# Mutating a nanobody against a Kingella DUF695 protein

The target is a DUF695 domain-containing protein from Kingella.

Target sequence, possibly a single domain: MRQKYPFFYLSTQTRDIRISVEPDRSPLDYFALEDIVARLYENGEDFVVLGYIPSAKYAQNHHYIQTTLEDDGNPQSRYLLETRIWEQNGDFKHYRTFAEFRPLMAEFKRFAELKTPTDLTQWEDVTAEFAD

Starting nanobody, numbered sequentially rather than by an antibody scheme: QVQLVESGGGLVQAGGTLKLSCAASGSISRFSLMAWYRQAPGKQRELVASITSRGSTNYADSVKGRFTISKDNAENTLYLRMNSLKPEDTAVYYCKARDRRPGMYYNYWGQGTQVTVSS

Co-folded model of the target and the binder:
Amino acid sequence: MRQKYPFFYLSTQTRDIRISVEPDRSPLDYFALEDIVARLYENGEDFVVLGYIPSAKYAQNHHYIQTTLEDDGNPQSRYLLETRIWEQNGDFKHYRTFAEFRPLMAEFKRFAELKTPTDLTQWEDVTAEFAD
Amino acid sequence: QVQLVESGGGLVQAGGTLKLSCAASGSISRFSLMAWYRQAPGKQRELVASITSRGSTNYADSVKGRFTISKDNAENTLYLRMNSLKPEDTAVYYCKARDRRPGMYYNYWGQGTQVTVSS
Repeated sequence: MRQKYPFFYLSTQTRDIRISVEPDRSPLDYFALEDIVARLYENGEDFVVLGYIPSAKYAQNHHYIQTTLEDDGNPQSRYLLETRIWEQNGDFKHYRTFAEFRPLMAEFKRFAELKTPTDLTQWEDVTAEFAD
Repeated sequence: QVQLVESGGGLVQAGGTLKLSCAASGSISRFSLMAWYRQAPGKQRELVASITSRGSTNYADSVKGRFTISKDNAENTLYLRMNSLKPEDTAVYYCKARDRRPGMYYNYWGQGTQVTVSS
């Protein structure tokens, strides 16, 4: 059974928040999101997932975007960044890249706007690592 | 569920060597990171060493040059070789693995193994 309206969800170590999507409005407080991501491992959170649940009216192939530190003991660690995208046939593709903070946050914003990731063909296709 | 079981701890004199093992009940090749943490009485748990899925390693400053982290994907085992041990290295050592799951990252922790370094 599909939801009447689509929504985003934000999942972290300590939180799981449903965020309703309204037309013409950003679904996220980017300042709050940036603060969580900037302080990973310092703030009691060690990952962030932003996911999308479509509705019949707002069908979309985006599933989620997620991040953690590549190395959780290194304050200079870059971020591990991953996204999952549904294909028309019901299969999925899972892509991975590594990013510094500002490019990372830009990709989260693109996901919240339901845009494809920047230069996705340069991300590593890691779908086989998620075989059922 | 993946279980992590540490072994190889014990009592050793200062200057000595120990090798810790962390046996996983399942494949470790998919973990994005594995690590050793330690906790001394009355202190917060601290990172000792980590190794990423690509083999990149990181060490706490207090153990650099003395400790070596490694893993064996075929044996599903994480190792910590500890040389030139000091009384300050006395702690319970914990194994950690970060599992990369669709829509989440999940952390597994072992129950710990005691290392005691006498002067």

All structures and binding outcomes here are computed, not measured.

1. The first mutant carries T52→D in CDR2, where the binder's threonine only grazes target E70. What is the predicted consequence for binding? Result: Reduced binding is predicted relative to the starting design, and the mutant has no reliable pose. Repulsion between the added carboxylate and target E70 and D71 is a plausible cause.

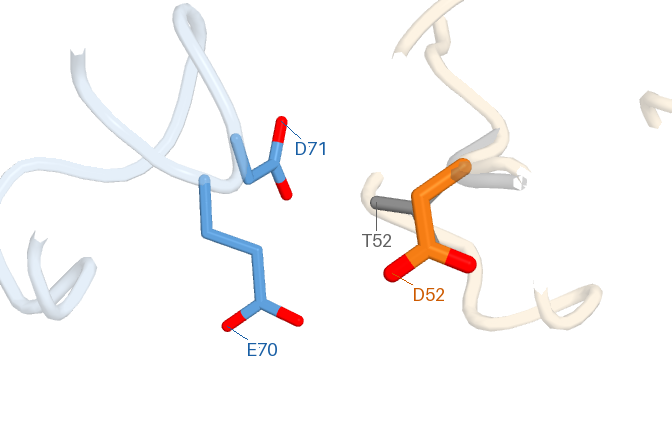
T52→D is overlaid on the earlier pose, with the old side chain in gray, the new one in orange and target E70 and D71 in blue. Only one of the repeated predictions is pictured each time, with dashes for its possible hydrogen bonds; the text goes by what most predictions agree on, which may be fewer bonds.

2. In CDR3, binder K96 forms a salt bridge with target D72, and the backbone of G103 hydrogen-bonds to target Q66. How does K96→E/G103→Q affect the bound state? Result: The modelled bound state is destabilised, leaving the new contacts uncertain. Glutamate may repel D72, and glutamine may fit poorly where glycine sat, but their effects cannot be separated.

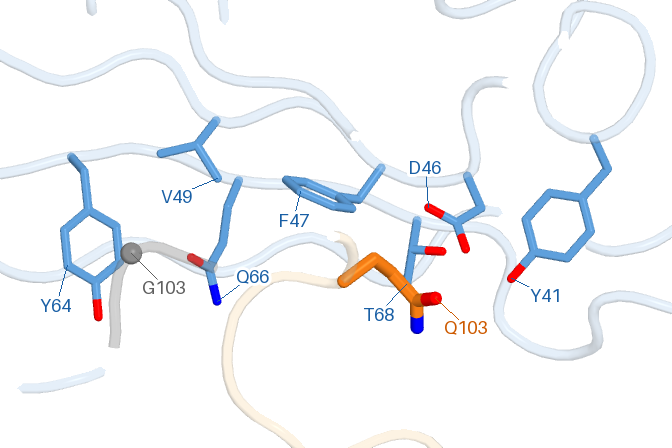
G103→Q is overlaid on the earlier pose near target F47, Y64 and Q66.

3. Binder R98 hydrogen-bonds to target Y41 and the backbone of L69 and E70, and rests against T68. Binder Y105, also in CDR3, lies against target F47, Q66, T67 and T68 and hydrogen-bonds to Q66 and E82. What does R98→S/Y105→M do to affinity? Result: Predicted affinity decreases, and no dependable pose emerges. Serine lacks arginine's reach and methionine lacks tyrosine's ring and hydroxyl, so either could be responsible.

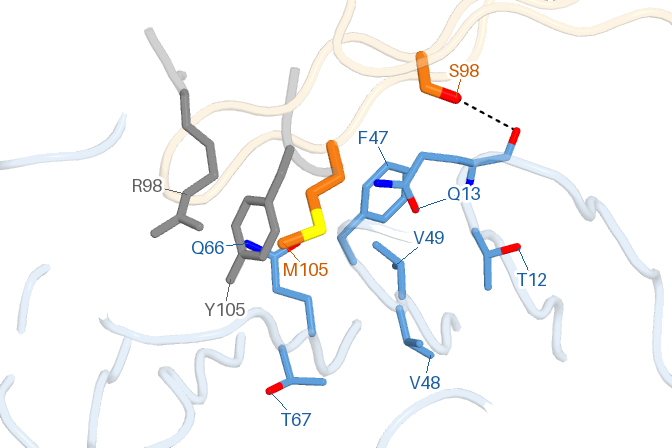
R98→S/Y105→M is shown with target F47, Q66 and T67.

4. Binder R100, in CDR3, forms salt bridges with target E82 and E129 and packs against E82 and F130, although it lies near the target's positive R96. What follows for binding from R100→E? Result: Weaker binding is predicted, with no clear placement of the binder. Losing the salt bridges and facing acidic residues probably outweighs any attraction to target R96.

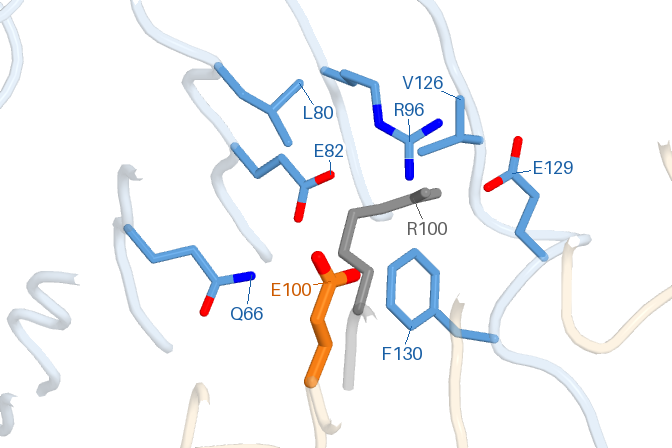
R100→E is shown among target E82, R96, E129 and F130.

5. Binder P102, in CDR3, sits against the aromatic target residues Y64 and F130. How would you characterise the impact of P102→I on the bound state? Result: The bound state is predicted to be destabilised, and its geometry is unresolved. Isoleucine is also nonpolar, which suggests that proline's compact shape or its restraint of the loop matters.

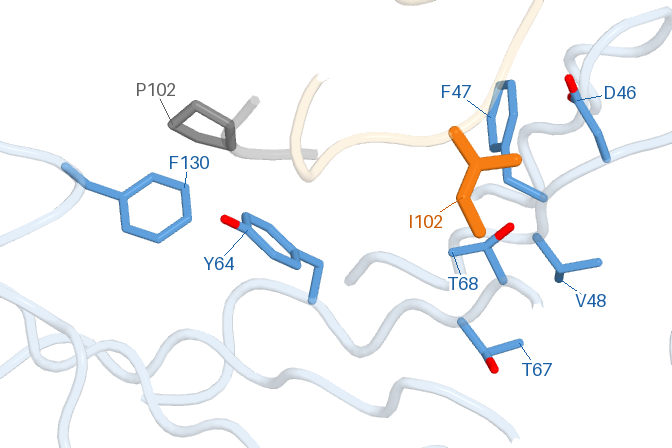
P102→I is superimposed on the earlier pose beside target Y64 and F130.

6. The mutation K96→N replaces the binder lysine that pairs with target D72. What is its effect on affinity? Result: Computed affinity decreases, without a trustworthy pose. Asparagine is shorter and neutral, so giving up the salt bridge appears costly even when no opposing charge is introduced.

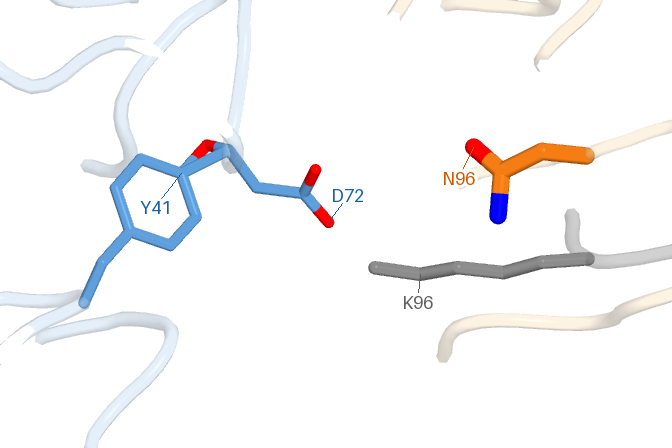
K96→N is shown with target Y41 and D72.

7. R100→L/R101→E replaces the binder arginine that bridges to target E82 and E129, along with its CDR3 neighbour, which only brushes target Q66 and F130. How does binding respond? Result: Reduced binding is expected, and the new contacts cannot be assigned. Leucine cannot form salt bridges, and glutamate adds negative charge near an acidic surface; either may contribute.

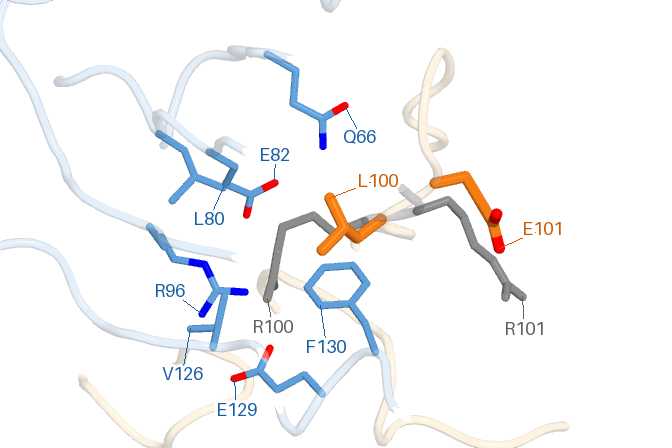
R100→L/R101→E is shown with target Q66, E82, E129 and F130.

8. Binder R98 hydrogen-bonds to target Y41, L69 and E70, while binder Y105 covers target F47 and Q66 through T68. What happens to the bound state with R98→Y/Y105→I? Result: The computed bound state is destabilised and has no well-defined arrangement. Tyrosine probably cannot reproduce arginine's spread of hydrogen bonds, nor isoleucine the flat ring and polar tip of tyrosine, though neither mutation is tested alone.

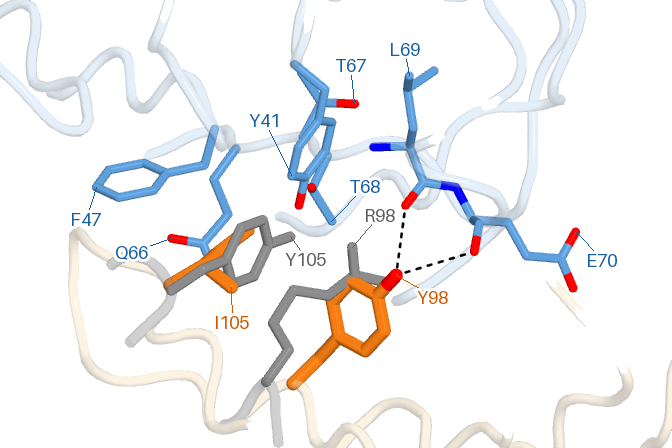
R98→Y/Y105→I is shown with target Y41, F47 and Q66 through E70.

9. Binder R54, in CDR2, forms a salt bridge with target E124 and lies near target R96, while binder R100 pairs with target E82 and E129. How does R54→E/R100→K affect affinity? Result: Affinity is predicted to decrease, and the pose is uncertain. Keeping a positive charge at position 100 is not enough in this pairing. Lysine may lack the required hydrogen-bonding geometry, or the new glutamate may be repelled by nearby target acids.

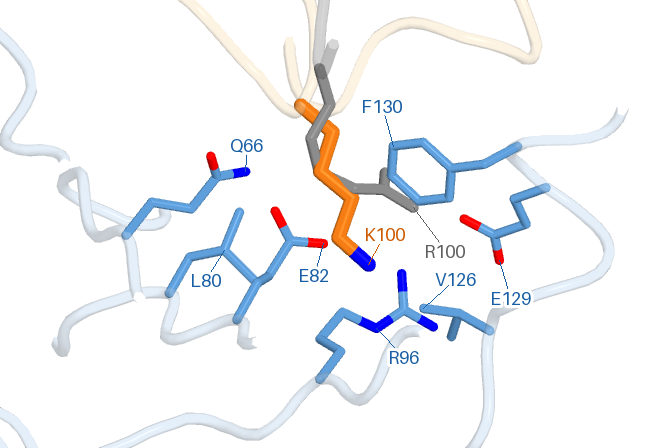
R100→K is overlaid on the earlier pose near target E82, R96 and E129.

10. R54→V/P102→V changes the binder residues that meet target E124 and the Y64 and F130 rings, respectively. What is the consequence for binding? Result: Modelled binding is reduced, with no reliable contacts to inspect. This agrees with the preference for proline suggested by P102→I, but losing the R54 salt bridge could also matter.

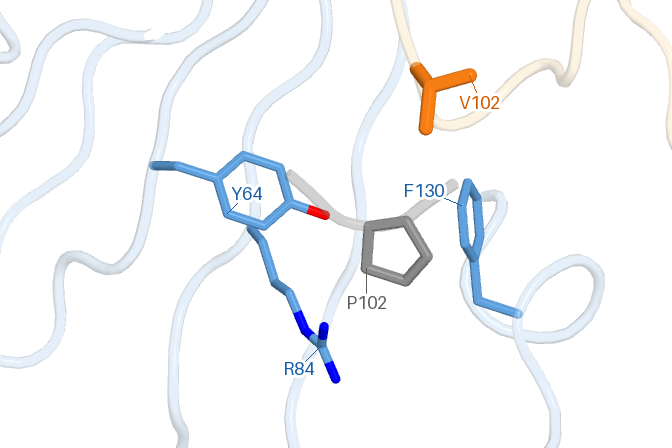
P102→V is superimposed on the earlier pose with target Y64, R84 and F130.

11. Y105→L alone replaces the binder ring that lies across target F47 and Q66 through T68 and hydrogen-bonds to Q66 and E82. How does the bound state fare? Result: It is predicted to be destabilised, and no convincing pose is found. Hydrophobicity alone seems insufficient at a site that offers both broad packing and polar partners.

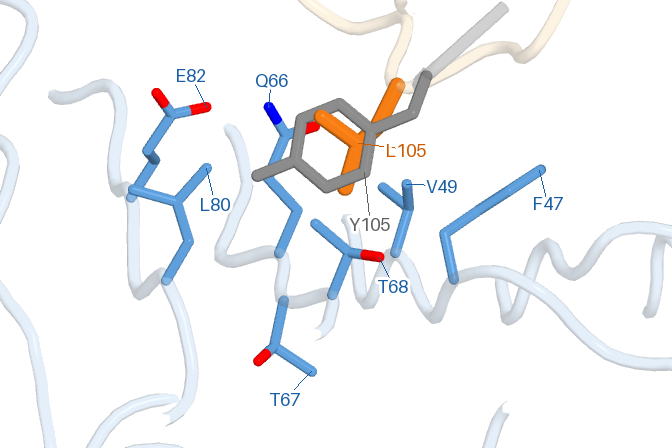
Y105→L is shown with target F47, Q66, T68 and E82.

12. Binder D99 lies in CDR3 and makes no consistent contact with the target. What effect does D99→E have on affinity? Result: Predicted affinity increases greatly, and this mutant replaces the starting design as the best design so far. E99 makes no consistent contact either, but other residues shift. Binder R98 gains a salt bridge with target D72 and loses its hydrogen bond to the E70 backbone, while binder T52 now packs against target D71. Binder R54 leaves target E124 and R96 and approaches the similarly charged R78. The longer side chain may adjust how the loop sits, although the contacts do not clearly explain so large a gain.

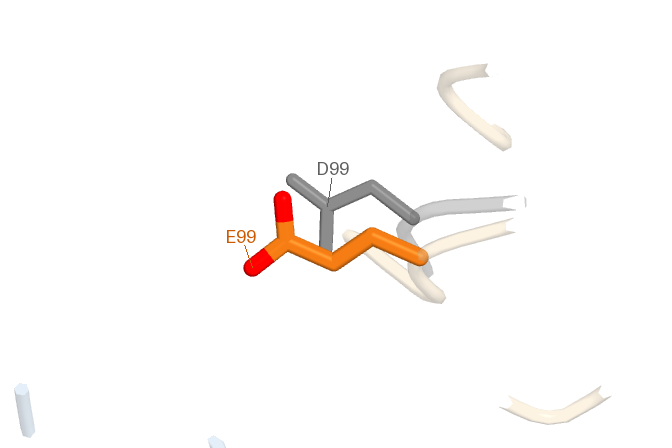
D99→E is shown with no target residue close enough to draw.

13. In the best design so far, binder T52 rests on target E70 and D71. Binder Y105 contacts target F47, Q66 through T68 and L80, and hydrogen-bonds to E82. What does adding T52→N/Y105→G mean for binding? Result: Greatly reduced binding is predicted, with no settled pose. Removing the whole tyrosine side chain probably leaves a gap in the interface, though the asparagine may share the blame.

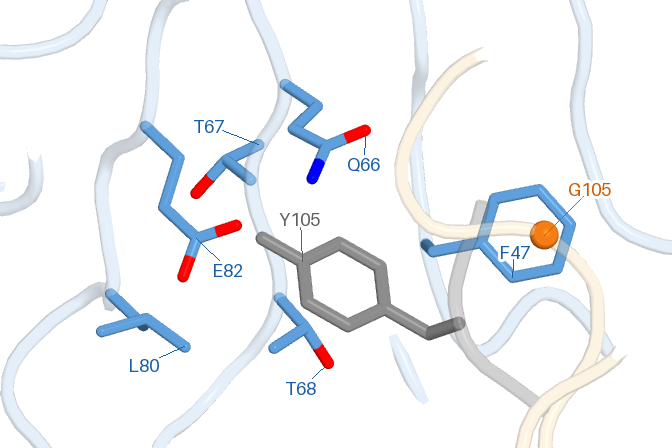
Y105→G is shown with target F47, T68, L80 and E82.

14. Binder F31, in CDR1, has no persistent target contact, and M104, in CDR3, hydrogen-bonds to target Q66 through its backbone. How does F31→L/M104→A affect the bound state? Result: The modelled bound state is stabilised, and both mutations join D99→E in the best design so far. L31 likewise has no persistent contact, and A104 keeps the backbone bond, which needs no long side chain. Binder R30 gains packing against target E129, while binder R98 and P102 lose packing against target T68 and H94, respectively. The benefit may be indirect and cannot be assigned to either mutation.

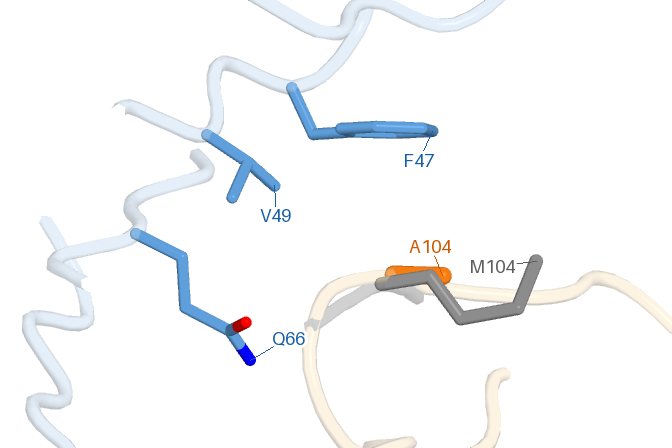
M104→A is shown beside target F47, V49 and Q66.

15. Binder S29, in CDR1, only skims target E129. Binder R100 now packs against target L80, E82, R96 and F130 while bridging to E82 and E129. How does affinity change with S29→G/R100→W? Result: Computed affinity decreases sharply, and the binder cannot be placed reliably. Bulky, neutral tryptophan probably cannot substitute for arginine between the acids, although added flexibility from glycine may also contribute.

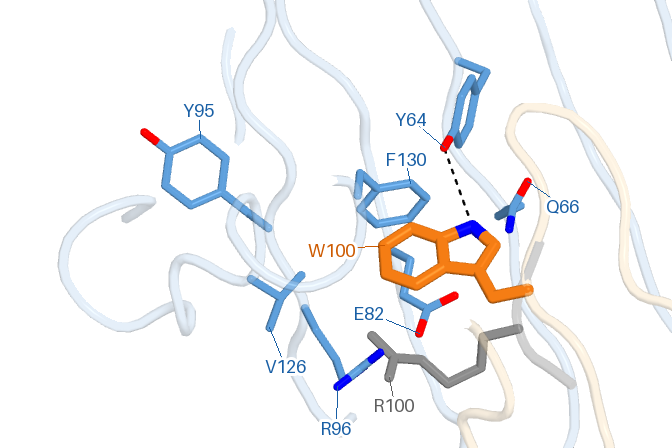
R100→W is shown among target Y64, E82, R96 and F130.

16. Binder N58, in CDR2, touches target N74, and binder R101 now hydrogen-bonds to target Q66 through its backbone. What is the binding consequence of N58→Y/R101→G? Result: Enhanced binding is predicted, and both mutations are carried into the best design so far. Y58 spreads across target G73, N74 and P75, G101 keeps the backbone bond, and binder R98 regains its packing against target T68. The ring's wider coverage of the target loop is a plausible reason, but glycine may also help CDR3 settle.

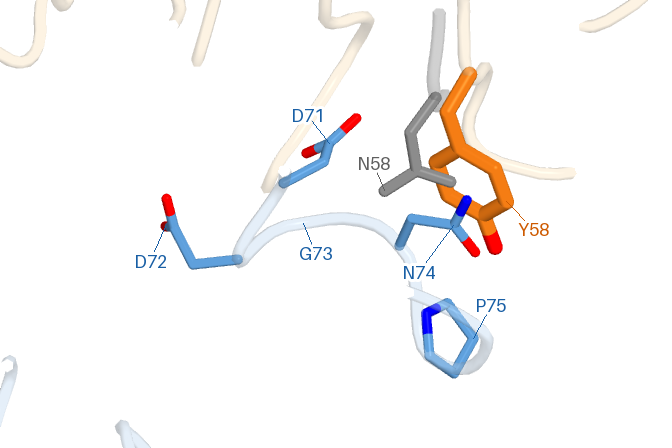
N58→Y is shown beside target D71 through P75.

17. Binder Y105 now lies against target F47, Q66 through T68, L80 and E82, with hydrogen bonds to Q66 and E82. What is the impact of Y105→R on the bound state? Result: The bound state is predicted to be strongly destabilised, with no dependable pose. Arginine could in principle pair with E82, but its flexible, charged side chain apparently cannot replace the fit of the aromatic ring.

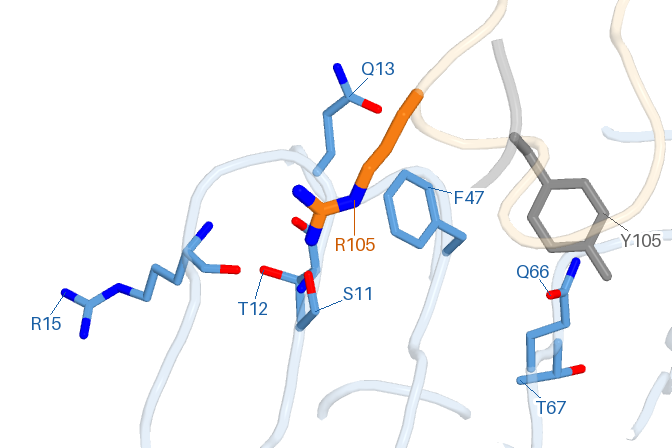
Y105→R is overlaid on the earlier pose with target Q13, R15, F47 and Q66.

The best design overall is mutant 16, which carries F31→L/N58→Y/D99→E/R101→G/M104→A. It is predicted to bind far better than the starting design, and its interface is modelled with confidence.

Final sequence: QVQLVESGGGLVQAGGTLKLSCAASGSISRLSLMAWYRQAPGKQRELVASITSRGSTYYADSVKGRFTISKDNAENTLYLRMNSLKPEDTAVYYCKARERGPGAYYNYWGQGTQVTVSS

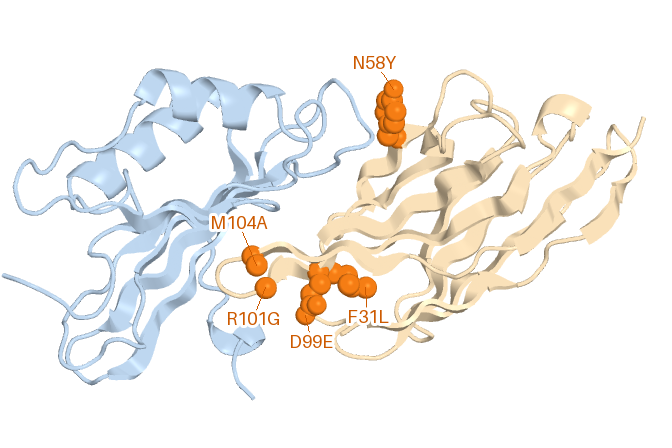
The final complex shows the target in pale blue, the binder in pale orange and the side chains that differ from the start as orange spheres.

Against this target, the predictions favour a CDR3 that meets acidic residues with well-placed positive side chains. Binder K96 and R98 pair with target D72, and binder R100 pairs with target E82 and E129. They also favour tyrosine at binder position 105, where it combines broad packing with hydrogen bonds to target Q66 and E82, and proline at 102, against target F130. The case for R98 is less direct, since it is only mutated together with Y105.

Around this core, binder L33, Y37, L47 and S50 hold target D71 through G73, and binder N107 hydrogen-bonds to target D46, though none is tested by mutation. Tyrosine at binder position 58 extends the packing to target P75, and small residues suffice at 101 and 104, with all of that evidence coming from paired mutations. Glutamate is strongly favoured over aspartate at binder position 99, showing that a residue without a lasting target contact can still matter.

The predictions argue against acidic side chains at binder positions 52 and 100, against giving up the charge at 96, and against exchanging R100, P102 or Y105 for residues that merely resemble them in bulk or hydrophobicity.